Binder side chains against a DUF2249 domain-containing protein

The surface covered on this DUF2249 domain-containing protein is mostly helical. It is rich in histidines, with prolines, phenylalanines and leucines set among charged side chains. The starting design, an 86-residue minibinder, meets it with four helices.

Target sequence: MNDLAELDIRTIPPARKHPTIHARLDILAPGEALTLLNDHDPRPLRFELEHDHPGMFAFEYLESGPEVWRVLIRRT

Starting binder: QLPLHKKFYIEMAKFLKENREKLKKEFEEAKKVIEKIKSQKEKEKFINKILDEVLKKHPEHPGKIAVVLEALLDGKDFEELVKEYQ

Predicted starting complex, target first:
């Protein structure tokens, strides 16, 4: 299990956020995780992954705002 | 199988191309609403309301619509979104 990788998308230009997240998710082996730092609930991303890739990712909210949203995304 | 990144890119590019005029209109209408909202929390509530209805209104492409809604929250204009997938 590798949950040391943290991706802070608050510092990424808007046009690069989604591609950067997806590229990072692509390299996760089953059991590995990415921790995402965002300035809002990444609910649209969660919705996308749950509907386009059902069963592939699990979400765990480590910090739920109001200013910092820290969400662990695990490849199952 | 294609990596998630490449498969999604191809599918999203096709989605935006095939539905460009309709998506542009809907995006710009939603953007006008979200620009009048000063609170980030209220912007999120507006977007989450649309997400709650997506399966009923856009059953064929719900994940793709979610990406469009995230772009709205990120402050992209429609042409920025389209360029991302060219």
């Amino acid at each position: 299990m590798n949950d040391l990788a943290e991706l802070d998308i608050r510092t990424i230009p808007p046009a690069r956020k989604h591609p950067t997240i997806h590229a990072r998710l692509d390299i996760l082996a089953p059991g590995e995780a990415l921790t995402l730092l965002n300035d809002h609930d990444p609910r649209p991303l969660r919705f996308e992954l749950e509907h386009d890739h059902p069963g592939m990712f699990a979400f765990e909210y480590l910090e739920s705002g109001p200013e910092v949203w820290r969400v662990l995304i695990r490849r199952t | 199988q294609l990596p998630l990144h490449k498969k999604f890119y191809i599918e999203m590019a096709k989605f935006l191309k095939e539905n460009r005029e309709k998506l542009k209109k809907e995006f710009e209408e939603a953007k006008k609403v979200i620009e009048k909202i000063k609170s980030q929390k209220e912007k999120e509530k507006f977007i989450n309301k649309i997400l709650d209805e997506v399966l009923k209104k856009h059953p064929e492409h719900p994940g793709k619509i979610a990406v469009v809604l995230e772009a709205l929250l990120d402050g992209k204009d429609f042409e920025e979104l389209v360029k991302e997938y060219q």

All structures and binding outcomes here come from a structure prediction model, not from measurement. Each mutant is made from the template, meaning the best design so far. Changes are always in the binder, and the partners they touch are in the target.

1. N48E and E70F replace an asparagine that hydrogen-bonds to target R43 and a glutamate that hydrogen-bonds to target H40 while resting on P44. The mutant is predicted to bind worse. It has no reliable bound arrangement, so contacts cannot show which change is responsible.

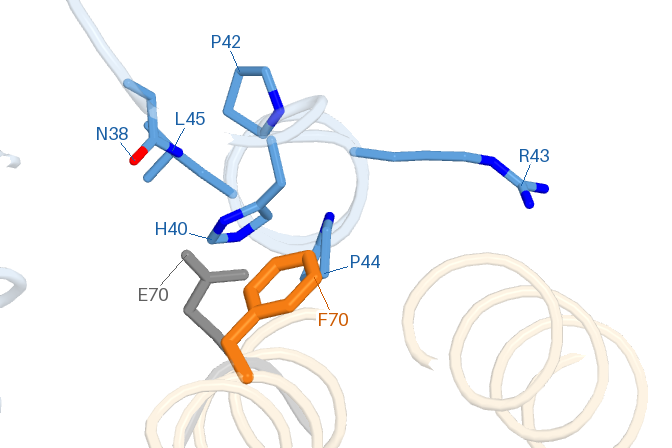
E70F laid onto the template's pose near target H40 and P44, with the old side chain gray, the new one orange and target residues blue. Dashes in these pictures mark polar contacts in a single prediction; the text follows the consensus of the predictions, so the two can differ.

2. D52M and L73M alter the binder's salt-bridge partner for target R43 and a leucine that grazes target H40 and P44. Predicted affinity falls, and the binder's placement becomes uncertain. Methionine cannot pair with arginine's charge, which may be part of the cost.

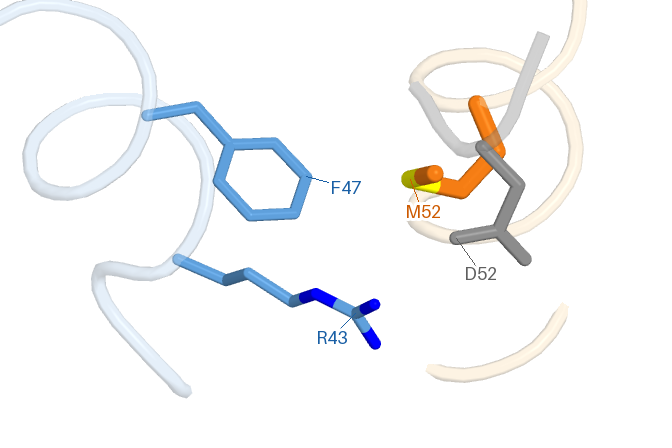
Binder D52M beside target R43 and F47.

3. H5F and V67P change a histidine lying against target H22 and A23, with a backbone hydrogen bond to D26, and a valine touching target H18 and E48. The prediction is essentially unchanged, so the template stays. F5 reaches target H22, L25, L49, H53 and F57, while P67 keeps only H18. Better packing at position 5 could be offset by proline, which tends to disturb helices.

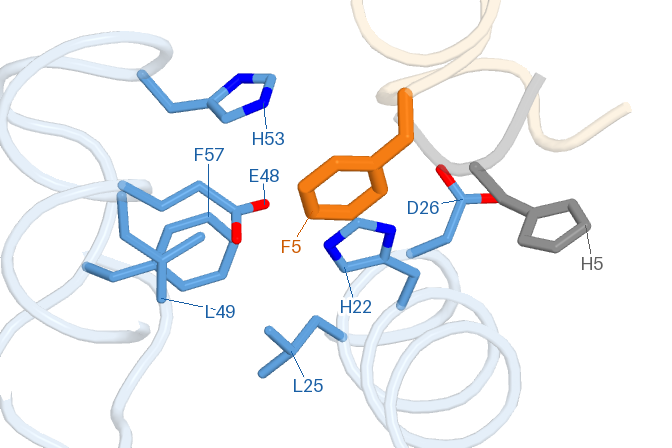
H5F among target H22, L25, L49, H53 and F57.

4. H5Y and E70T replace that same histidine and the glutamate bonded to target H40. The calculation disfavors the pair and finds no trustworthy pose. Tyrosine's hydroxyl may be awkward to bury, or β-branched threonine may suit the helix poorly.

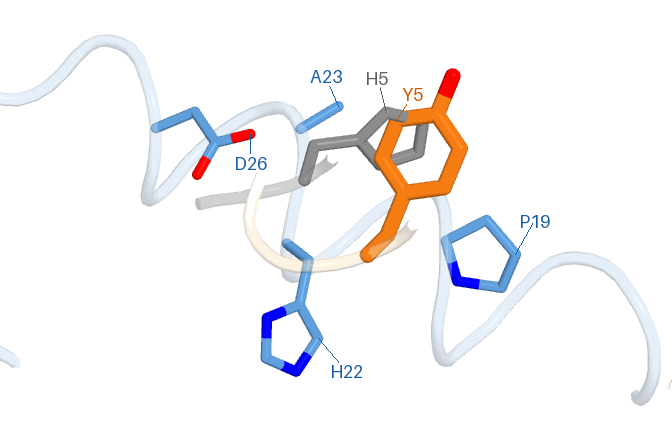
H5Y near target P19, H22, A23 and D26.

5. D52W and K64N act on two salt bridges, binder D52 with target R43 and binder K64 with target D52. This mutant comes out behind in the prediction. Its docking is uncertain, but removing both charge pairs is a plausible cause.

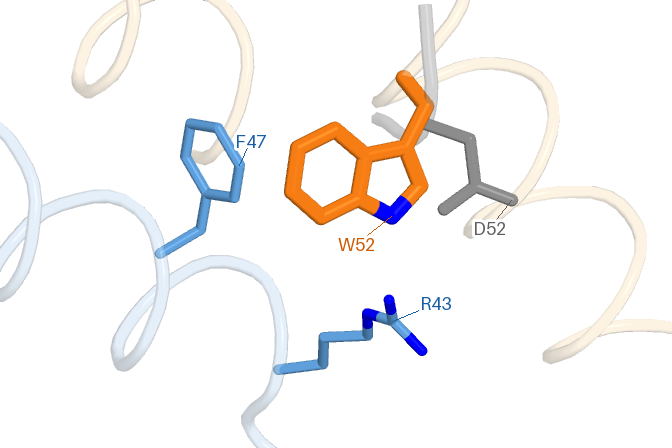
Binder D52W with target R43 and F47.

6. F8M and A66Y swap a ring that contacts target H18, H22 and E48 and an alanine set against target P44 and E48. The modelled interaction gets weaker, with no dependable geometry. Methionine may fill the ring's space poorly, or tyrosine may be too large for the alanine site.

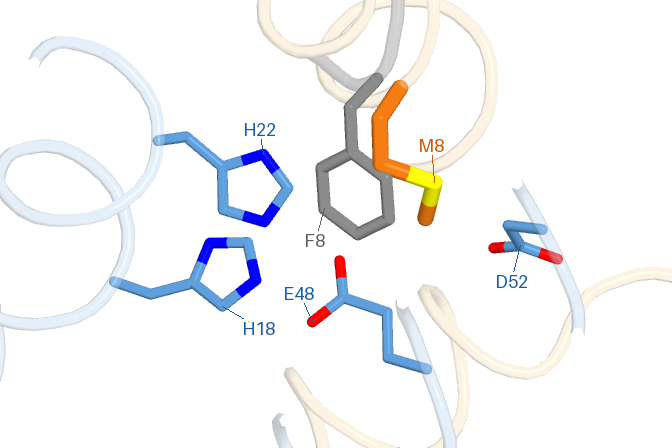
F8M overlaid on the template's pose, with target H18, H22, E48 and D52.

7. N48E and D52E put glutamate at two binder positions that bond to target R43. Predicted affinity drops, and no clear pose emerges. Both new side chains complement arginine's charge, so reach and geometry may matter more here than added negative charge.

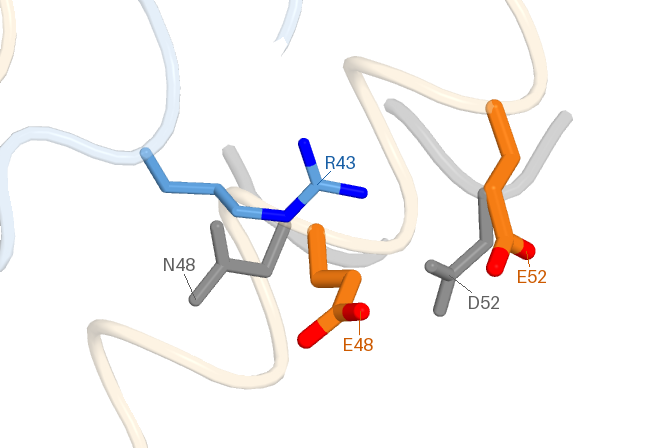
Binder N48E and D52E around target R43.

8. G63I and E70Y replace a glycine that skims target E48 and D52 and the glutamate beside target H40 and P44. The mutant is disfavored by the calculation. Without a reliable pose, crowding by the larger side chains is only a guess.

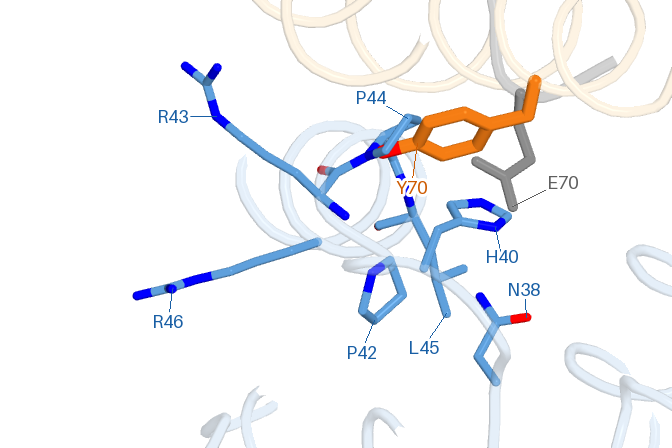
E70Y superimposed on the template's pose near target H40, R43 and P44.

9. H5F and E70N revisit the histidine by target H22, A23 and D26 and the glutamate by target H40 and P44. The mutant is predicted to bind far better and becomes the template. F5 nestles among target H22, L25, D26, L49, H53 and F57, and N70 keeps P44 without the H40 hydrogen bond. Burying a ring in this partly hydrophobic patch is an attractive explanation. However, H5F gives no net gain alongside V67P in mutant 3, and N70 may contribute too.

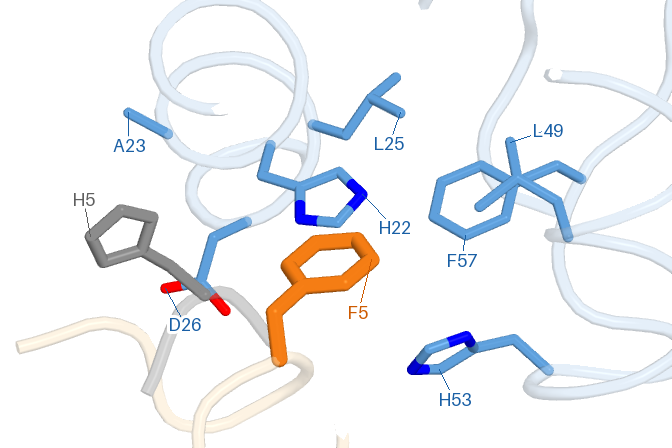
H5F with target H22, L25, D26, L49, H53 and F57.

10. Q40I and I50L change a glutamine that only brushes target D39 and H40 and an isoleucine with no consistent target contact. Predicted affinity rises sharply, and both changes are carried forward. I40 now sits against target H40, while L50 still lacks a steady partner. Binder F8 adds target H53, and binder E44 lies near the like-charged target D41. Nonpolar contact with the H40 ring may help, though L50 could act through the binder's own packing.

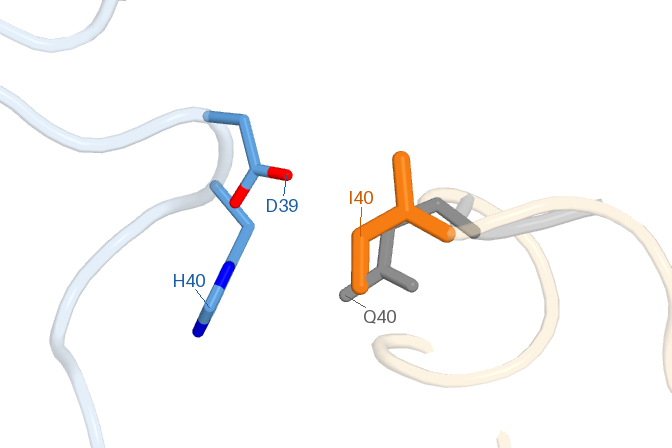
Q40I near target D39 and H40, with the old binder laid onto the new pose.

11. F5N and I40E put polar side chains in place of the ring in the target's L25, L49 and F57 patch and the isoleucine on target H40. The modelled interaction gets much weaker, and the binder has no convincing placement. This fits a need for nonpolar packing at one or both sites.

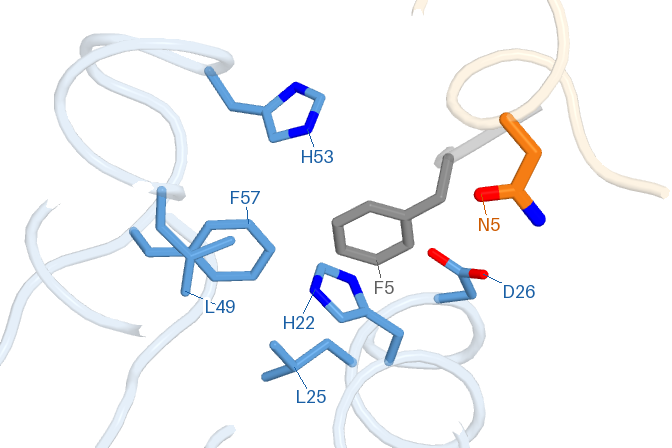
F5N facing target H22, L25, L49, H53 and F57.

12. L55Q and K76W replace a leucine on target F47 and H51 and a loop lysine on target P14 and A15. The mutant comes out far behind in the prediction. Q55 hydrogen-bonds to H51 but leaves F47, and W76 keeps both neighbors while bonding to the P14 backbone. Packing on target H22 and K17 also thins elsewhere. The lost packing may outweigh the hydrogen bonds.

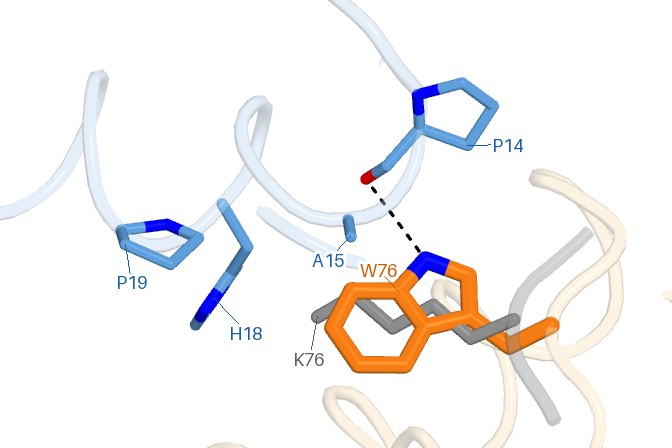
K76W beside target P14, A15, H18 and P19.

13. L4K and V67W change a leucine touching target D26, M56 and R75 and the valine against target H18 and E48. Predicted affinity falls steeply, leaving no credible pose. Lysine may be repelled by R75, and tryptophan may not fit where valine does.

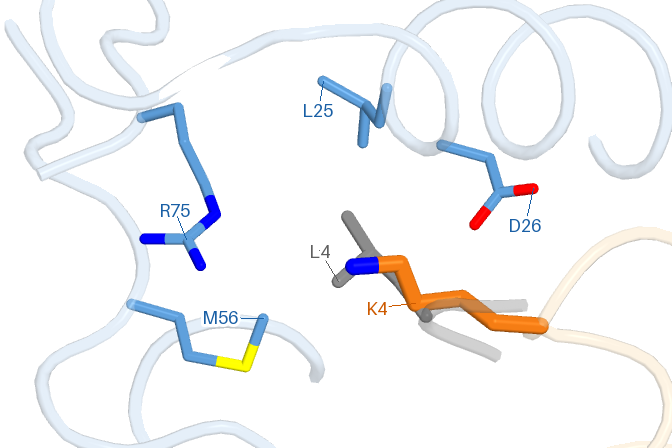
L4K among target L25, D26, M56 and R75.

14. L55K and K76M again replace the leucine on target F47 and H51 and the lysine on target P14 and A15. The calculation puts this mutant about level with the template, which stays. Both new residues keep their predecessors' partners. Lysine's long hydrocarbon stem can probably stand in for leucine against F47.

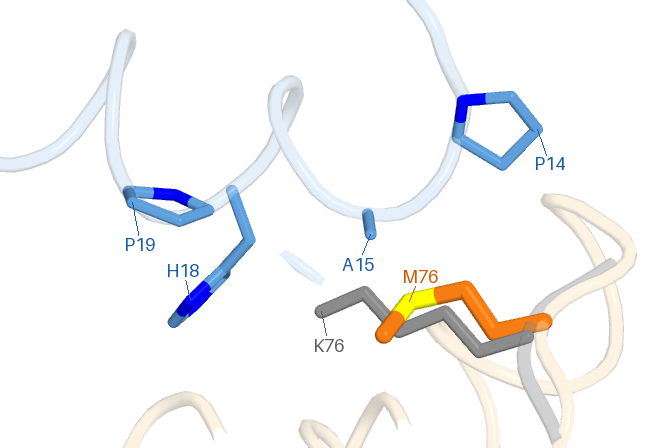
K76M near target P14, A15, H18 and P19.

15. L55H and G63H alter that leucine and the glycine lightly touching target F47, E48, H51 and D52. The mutant is predicted to bind worse. H55 retains F47 and hydrogen-bonds to H51, which H63 also contacts. However, binder K64 loses its salt bridge to target D52, and binder P62 and F8 each lose a contact. Bulk at position 63 may displace these interactions.

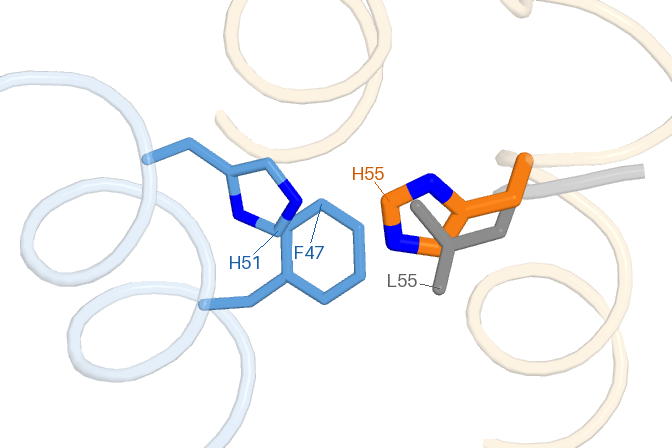
L55H against target F47 and H51.

16. E44T and K76M replace a glutamate that hydrogen-bonds to the backbone of target D41, close to its negative charge, and the lysine on target P14 and A15. The mutant comes out ahead in the prediction and becomes the template. T44 rests on target H40, M76 keeps P14 and A15, and binder L4 and Y85 gain hydrogen bonds to target H53 and H18, respectively. Since K76M also appears in the neutral mutant 14, relief of charge repulsion is a reasonable inference, although neither change is tested alone.

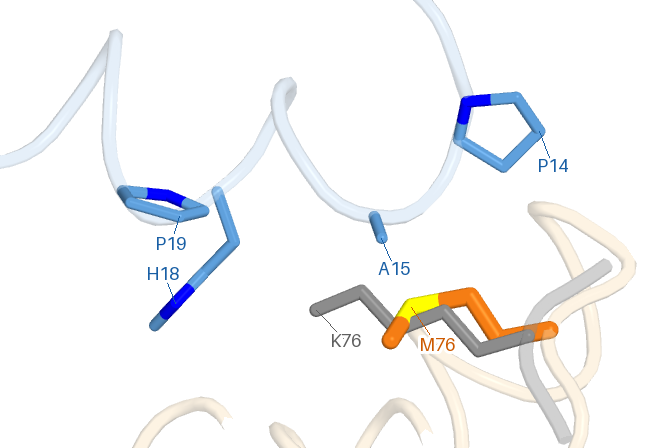
K76M alongside target P14, A15, H18 and P19.

The best design overall is mutant 16, which carries H5F, Q40I, E44T, I50L, E70N and K76M. It is predicted to bind far better than the starting design, and its interface is modelled with confidence.

Final binder: QLPLFKKFYIEMAKFLKENREKLKKEFEEAKKVIEKIKSIKEKTKFINKLLDEVLKKHPEHPGKIAVVLNALLDGMDFEELVKEYQ

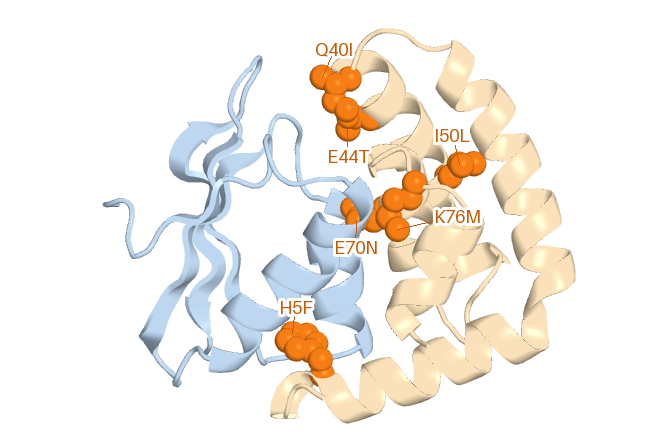
The final complex, with the target pale blue, the binder pale orange and side chains that differ from the start as orange spheres.

Against this target, the predictions favor a nonpolar face on the binder's first helix: leucine at 4, phenylalanine at 5 in the target's L25, L49 and F57 patch, and phenylalanine at 8. Near target H40 and P44 they favor modest, uncharged side chains, here binder I40, T44 and N70. Binder L51, V54, L55 and P62 cover target F47, and position 55 appears to tolerate lysine, which preserves that contact. Lysine or methionine serves at binder 76. The favored designs also keep two salt bridges, binder D52 to target R43 and binder K64 to target D52.

The predictions disfavor mutants that break those charge pairs, make binder positions 4, 5 or 40 more polar, place glutamate at 48, or put bulky side chains at 63, 66, 67 or 70. Because the changes all come in pairs, each single-position preference remains an inference.